# Fitting a minibinder to a phosphatase surface

A phenylalanine sits on a loop of mouse dual specificity protein phosphatase 15, offering an aromatic ring in a site that mixes greasy and charged side chains. Our target is this protein's tyrosine-protein phosphatase domain, and a 76-residue minibinder meets it with four strands and their loops.

Target sequence: GMTKVLPGLYLGNFIDAKDPDQLGRNKITHIISIHESPQPLLQDITYLRISVSDTPEVPIKKHFKECVHFIHSCRLNGGNCLVHCFAGISRSTTIVIAYVMTVTGLGWQEVLEAIKASRPIANPNPGFRQQLEEFGWANSQ

Starting binder: MKVSAYLDGNMLIIFVKVPSSTSLKEKKKIMKKIRKIAEKALKKLKELNPDTEFYVAIVFEDEDGDVLGDFLVEND

Here is the predicted structure of the unmutated complex.
Amino acid sequence: GMTKVLPGLYLGNFIDAKDPDQLGRNKITHIISIHESPQPLLQDITYLRISVSDTPEVPIKKHFKECVHFIHSCRLNGGNCLVHCFAGISRSTTIVIAYVMTVTGLGWQEVLEAIKASRPIANPNPGFRQQLEEFGWANSQ
Amino acid sequence: MKVSAYLDGNMLIIFVKVPSSTSLKEKKKIMKKIRKIAEKALKKLKELNPDTEFYVAIVFEDEDGDVLGDFLVEND
Repeated sequence: GMTKVLPGLYLGNFIDAKDPDQLGRNKITHIISIHESPQPLLQDITYLRISVSDTPEVPIKKHFKECVHFIHSCRLNGGNCLVHCFAGISRSTTIVIAYVMTVTGLGWQEVLEAIKASRPIANPNPGFRQQLEEFGWANSQ
Repeated sequence: MKVSAYLDGNMLIIFVKVPSSTSLKEKKKIMKKIRKIAEKALKKLKELNPDTEFYVAIVFEDEDGDVLGDFLVEND
């Protein structure tokens, strides 16, 4: 099932993203989908679709800023955003961490620890962890 | 080959530990074996929950638990 990370921000798997019970219960209005497979798009949901695989060499970092903007715009307008991939382990967790780092100033390790308290399987691949480290350093200048 | 499972709602996640050097061809062979095991588990889940559709994801990890890749396995 999807995990609440912050007010208006959820993290989940591919099935959570098409489960009308969870989407309705959590009032999801926006979805970031991070996978390479086709999926049906729901009419009342605003989507950001990112086609990347879960391998360490994929430059997921080039999507950080657009995802951060999408999530933040959603939350500022009173919406609720679900960020998901296939299993809700690596790709979606990475994007959520990038967002939370941006709005809190915390390092990626601290954010991951907080997420794992509610979603124990959260586990960015090593390349994604390195890209989060680079993102955090760049923001501090 | 070490295998573990985690049920996240309606998704059965099967973690498969492999060397980080494992090729895509080798991963595909492993997926065929895991699919057979997953089909048995899905049959039991469907028997206990006949109105619920379940899905399988396979997550490859190295010996340190670092993710190497994932795959969605579709039901029939």

Every structure and binding change here comes from computation, with nothing measured in a lab.

That phenylalanine is target F86, initially touched by binder M11, D70 and L72. Binder I13 and F15 rest on target I89, while binder D8, D66 and D70 form salt bridges with target R119, R129 and R91, respectively.

Mutations are always in the binder. Each mutant is built on the running best, and its mutations carry forward only if it takes over that place.

## The acidic contacts and the central sheet

Suppose D8E and V67I are introduced. What happens to binding?

Prediction: it probably weakens sharply. In the first strand, binder D8 pairs with target R119 and hydrogen-bonds to target N13 and the G1 backbone. Binder V67 touches target N125 from a loop. The mutant cannot be placed reliably; glutamate's extra length may upset the polar network, though either mutation could be responsible.

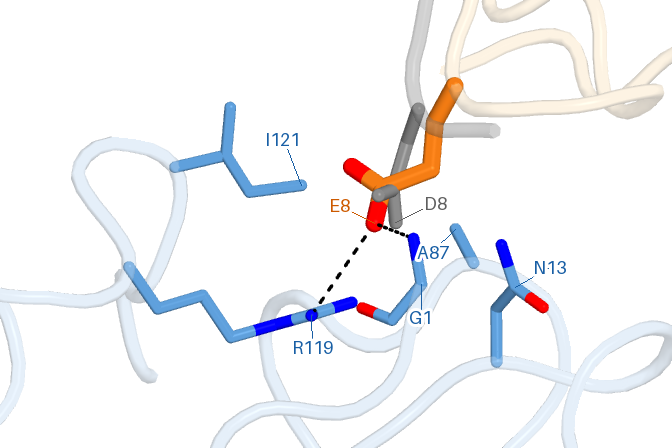
D8E is shown with the old side chain gray, the new one orange, and target residues including G1, N13 and R119 blue. Here and below, any dashes link polar atoms that lie close in one sampled model; some don't hold up in repeat predictions, and the text doesn't count them.

What do G69E and D70T do to binding?

Prediction: they impair it. In the fourth strand, position 69 loses its faint contact with target D54. Binder T70 hydrogen-bonds to that aspartate but gives up target R91 and F86. Removing a repulsion between two acids may not repay the lost salt bridge.

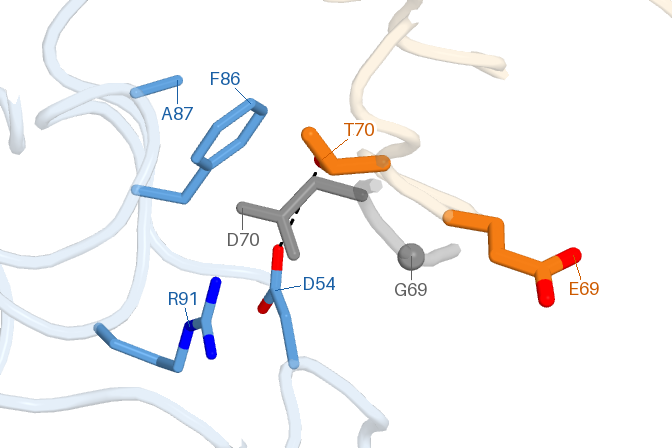
D70T and G69E are shown with target D54, F86 and R91.

What is the impact of Y55E and D70T on binding strength?

Prediction: it decreases. Position 55, in the third strand, still touches target I15. Binder T70 again trades its bridge to target R91 for a hydrogen bond to target D54, and binder D66 loses its bridge too. Suspicion falls on the recurring D70T, though it is never tested alone.

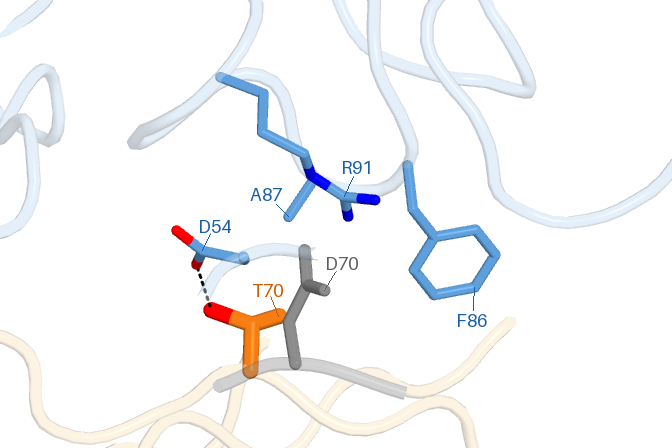
D70T is shown beside target D54, F86 and R91.

Imagine the running best with only I13Y and G69N changed. How does its affinity compare?

Prediction: it is lower. In the second strand, Y13 keeps isoleucine's contacts and adds hydrogen bonds to target N13 and the A87 backbone, while binder N69 only grazes the target. But binder D8 loses its links to target N13 and R119, so the bulky tyrosine may be displacing a useful neighbour.

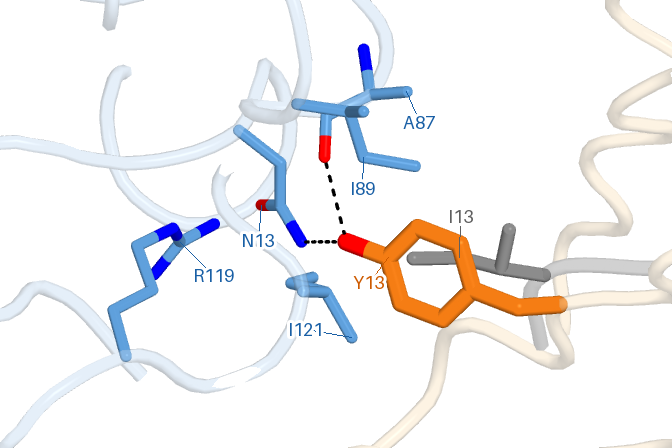
I13Y is shown among target N13, A87, I89 and R119.

Should we expect V67T and D70I to boost binding?

Prediction: no, expect a decline. Binder T67 swaps packing against target N125 for a hydrogen bond to target N123. Binder I70 reaches target I89 but cannot pair with target R91, again suggesting that this position benefits from a negative charge.

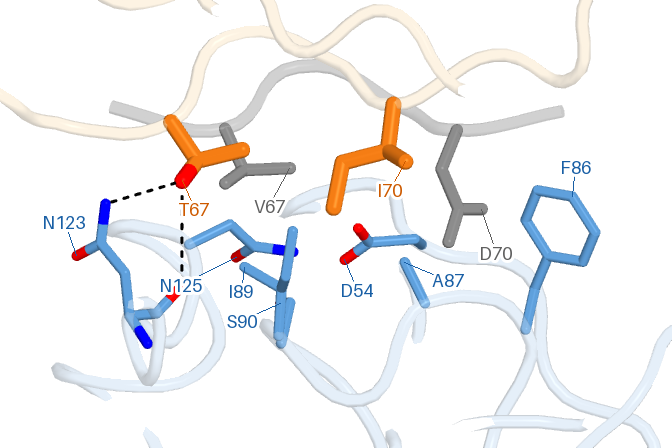
D70I and V67T are shown with target D54, I89, N123 and N125.

## The loops and their flanking strands

Would D8R with G65D hurt the binder's grip?

Prediction: yes, severely. No dependable bound arrangement emerges. Arginine puts a positive charge where binder D8 pairs with target R119, and aspartate replaces a loop glycine whose backbone hydrogen-bonds to target N123. Repulsion and loop strain are both plausible.

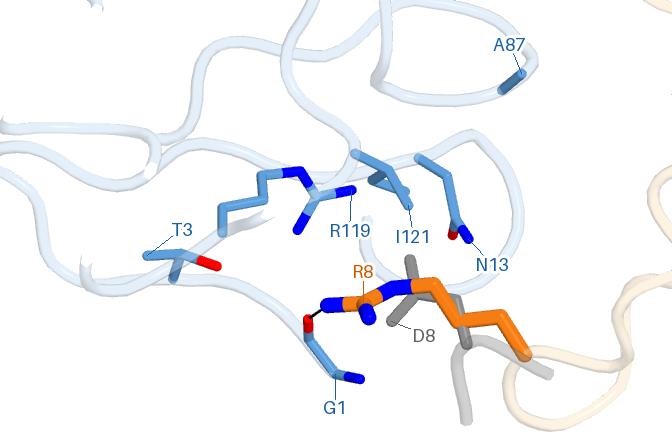
D8R is shown near target G1, N13 and R119.

Suppose we introduce G9Q and D66W. How does binding respond?

Prediction: it probably weakens greatly. Binder G9 only brushes target G1, while binder D66 lies against target P126 and pairs with target R129. Tryptophan cannot supply that charge, and the glycine may help its loop turn. The mutant's placement is too uncertain to say more.

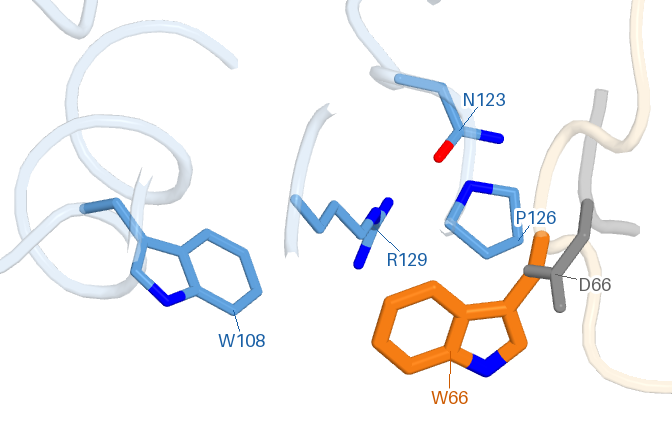
D66W is shown with target W108, P126 and R129.

What do I58V and V67I do to binding?

Prediction: they enhance it. Where valine touches target N125, the longer I67 also reaches target I89 and N123, plausibly filling spare room. Third-strand position 58 has no lasting target contact before or after, though it could act through the fold. Both mutations enter the running best.

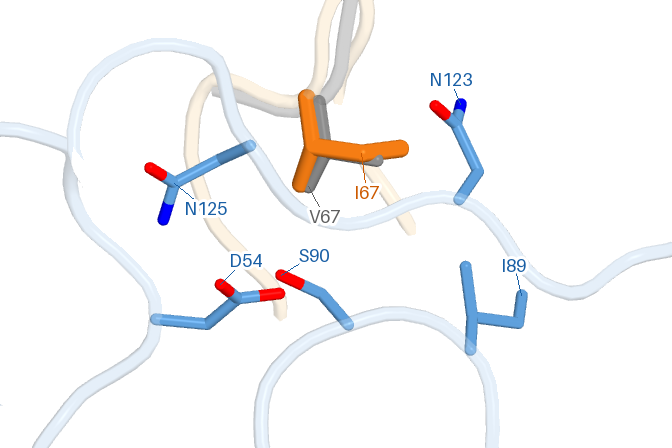
V67I is shown beside target I89, N123 and N125.

How do N10E and Y55E affect binding strength?

Prediction: it increases. Binder E55 stays against target I15 and replaces tyrosine's hydrogen bond to target K18 with a salt bridge. In its loop, binder E10 settles closer to target I15, despite the nearby acids D16 and D19 on the target. The new bridge, absent when Y55E accompanies D70T, may explain the gain. Both mutations carry forward.

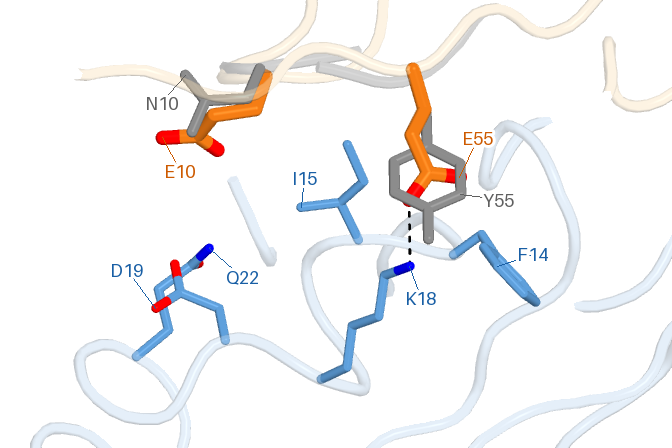
Y55E and N10E are shown with target I15, K18 and D19.

## The hydrophobic face of the sheet

Imagine a version differing only by K27R and L72P. Where does its affinity stand?

Prediction: far below the running best. Helical position 27 makes no stable target contact either way. Binder L72 touches target F14 and F86, but proline keeps only F86, and binder E55 loses its salt bridge. Lacking a backbone NH, proline may distort the fourth strand.

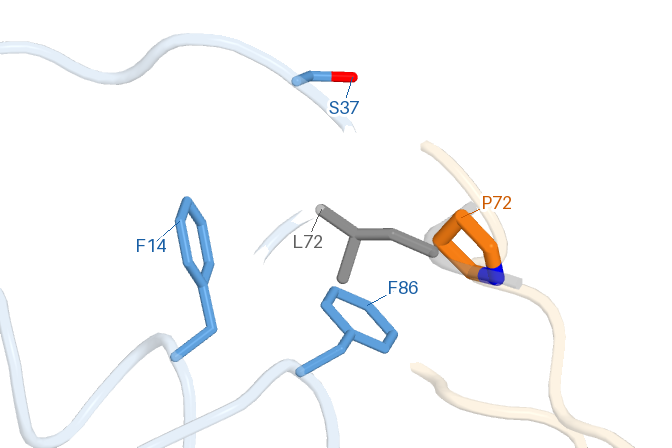
L72P is shown with target F14, S37 and F86.

Should we expect a boost from Y6F and V59F?

Prediction: no, expect a steep decline. First-strand position 6 still touches target I121. Binder F59 presses on target A87 and I89, which valine only skims, but binder I13 loses target A87 and binder E55 loses its bridge. The larger ring may shift how the sheet sits.

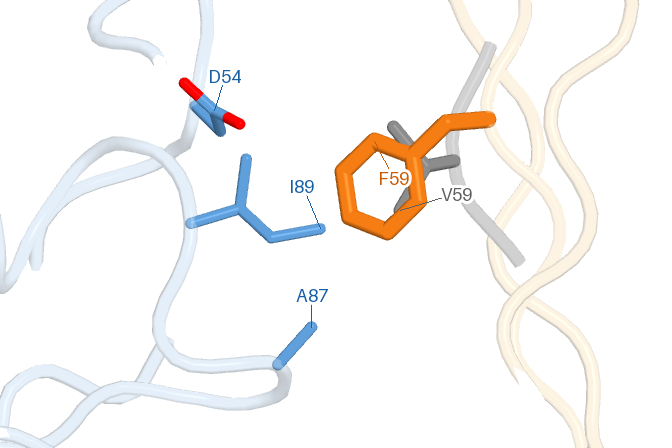
V59F is shown beside target D54, A87 and I89.

Would K27R with L68F loosen the binder's grip?

Prediction: no, it would improve it. Binder R27 has no persistent target contact, and fourth-strand F68 grazes target D54, T55 and P56 just as leucine does. Elsewhere, binder E55 gains packing with target F14, and binder D70 with target D54. The mutated residues' own contacts do not explain the gain. Both mutations join the running best.

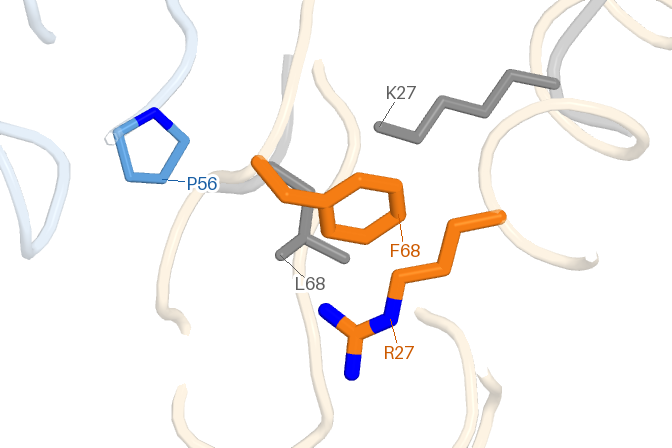
L68F and K27R are shown with target P56.

Suppose M11Q and E55S go in. What happens to binding?

Prediction: it probably weakens. Second-strand M11 lies across target N13, F14 and I15; glutamine hydrogen-bonds to target N13 and the F86 backbone but leaves the two greasy residues. Binder S55 retains only target I15, losing the bridge to target K18. The new hydrogen bonds apparently fail to cover these losses.

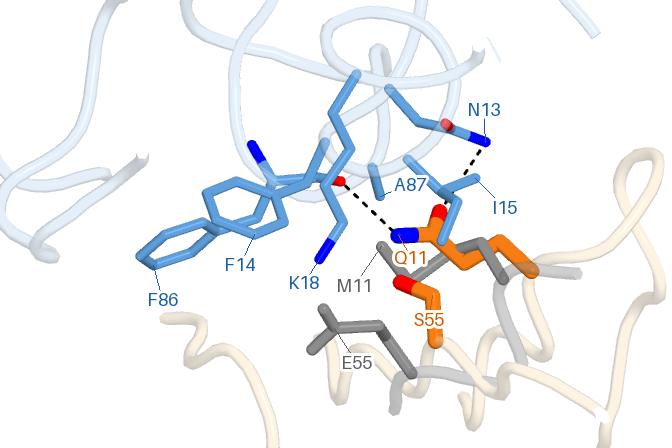
M11Q and E55S are shown with target N13, F14, I15, K18 and F86.

What do A57F and I67N do to binding?

Prediction: they impair it badly. Third-strand F57 makes fuller contact with target F86 and A87 than alanine does, but binder N67 lets go of target N123 and N125. Binder E55's bridge disappears, as does a backbone hydrogen bond between binder G69 and target D54. Central crowding and lost loop packing could both contribute.

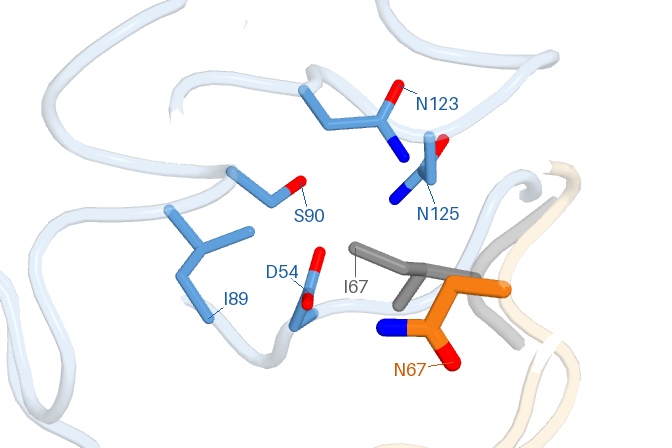
I67N is shown near target D54, N123 and N125.

What impact do E10L and V59M have on binding strength?

Prediction: it drops sharply. Binder E10 only skims target I15, and binder V59 target A87 and I89. With no trustworthy placement for the mutant, contacts cannot settle the cause, though this second enlargement at position 59 suggests limited room.

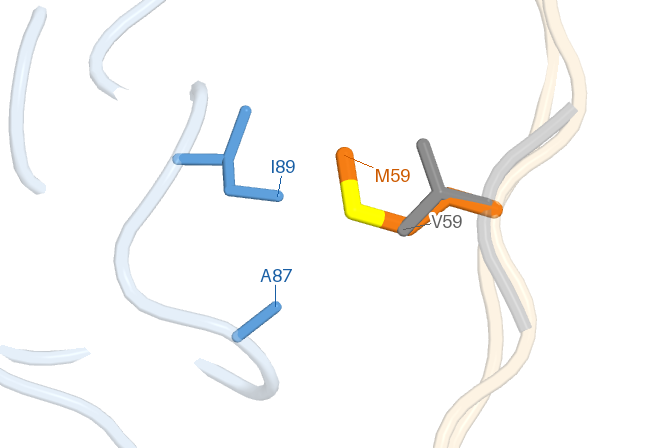
V59M, laid onto the earlier design's pose, is shown with target A87 and I89.

## Around the charged rim

Imagine changing only E53P and E55D. How does affinity compare?

Prediction: it is roughly unchanged. Loop position 53 loses a marginal contact with target I15. The shorter D55 packs less widely but keeps target I15 and the bridge to target K18, suggesting that charge matters more than reach here. The running best stays as it is.

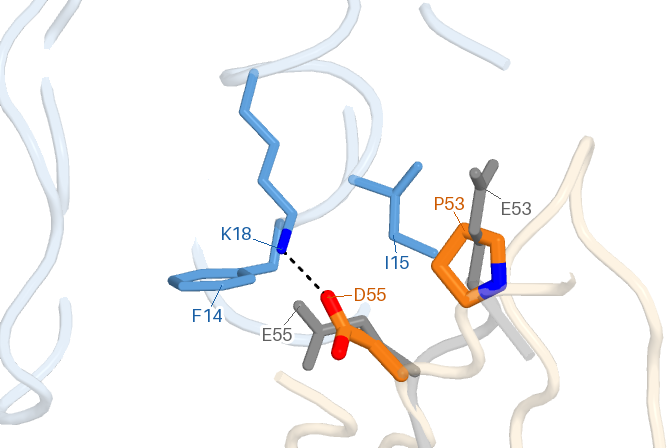
E55D and E53P are shown with target F14, I15 and K18.

Should we expect F15W and D66M to strengthen binding?

Prediction: no, expect a large decline. Second-strand W15 touches target I89 as phenylalanine does. Binder M66 contacts target P56 and P126 but forfeits the bridge to target R129, and binder G65 loses its hydrogen bond to target N123. Those polar losses are a plausible cause, though tryptophan's bulk may also count.

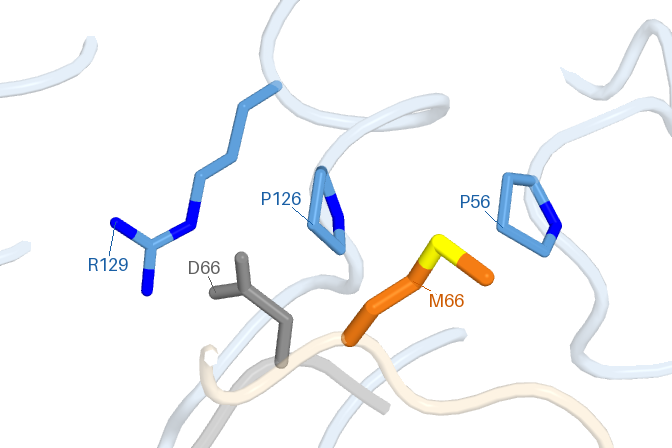
D66M is shown beside target P56, P126 and R129.

Would E53R with D70P hurt the binder's hold?

Prediction: yes, greatly. Binder E53 hardly meets the target, whereas binder D70 pairs with target R91 and rests against target D54. No reliable complex emerges, but proline removes that charge and may also bend the fourth strand.

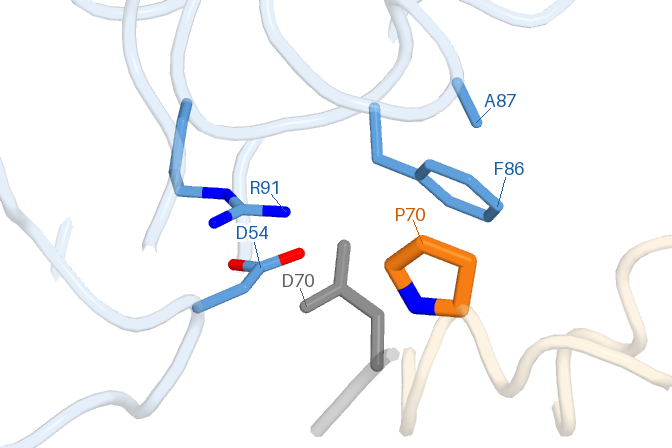
D70P is shown with target D54, F86 and R91.

Suppose we make D8E and F68L. What becomes of binding?

Prediction: it probably weakens a great deal. Restoring leucine leaves position 68's light contacts unchanged. Binder E8 keeps the bridge to target R119 but loses the hydrogen bonds to target G1 and N13. Charge alone seems insufficient here, although the reversion may share the blame.

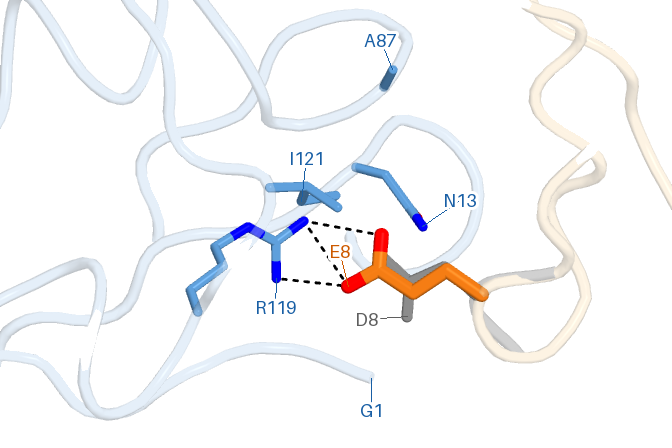
D8E is shown among target G1, N13 and R119.

## What this target wants

The best design overall carries N10E, K27R, Y55E, I58V, V67I and L68F. It is predicted to bind far better than the start, with a confidently modelled interface.

Final binder: MKVSAYLDGEMLIIFVKVPSSTSLKERKKIMKKIRKIAEKALKKLKELNPDTEFEVAVVFEDEDGDIFGDFLVEND

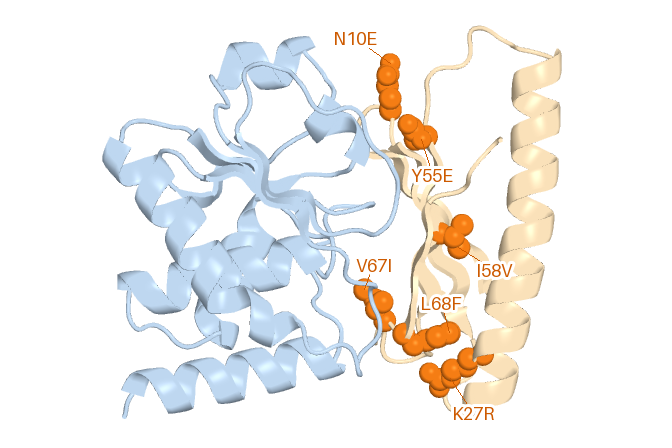
The final complex is shown with the target pale blue, the binder pale orange, and side chains that differ from the start as orange spheres.

Because the mutations come in pairs, lessons about single positions are inferences. The predictions favor acids facing the target's positive charges: binder D8 against target R119, binder D66 against target R129, binder D70 against target R91, and binder E55 against target K18. Position 8 appears to need aspartate's short reach for its hydrogen bonds, while position 55 seems to accept either acid.

Between these anchors, the predictions favor closely fitted hydrophobic side chains. Binder M11 and L72 cover target F14, I15 and F86, binder I13 and F15 cover target A87 and I89, and binder Y6 meets target I121. Binder I67 lies along target N123 and N125, flanked by glycines at 65 and 69 that bond through their backbones.

The predictions argue against extra bulk at binder positions 13, 57 and 59, proline in the fourth strand, and polar replacements at 11 or 67. Above all, they favor keeping the salt bridges: mutants that lose one fare worse even when they gain contacts elsewhere.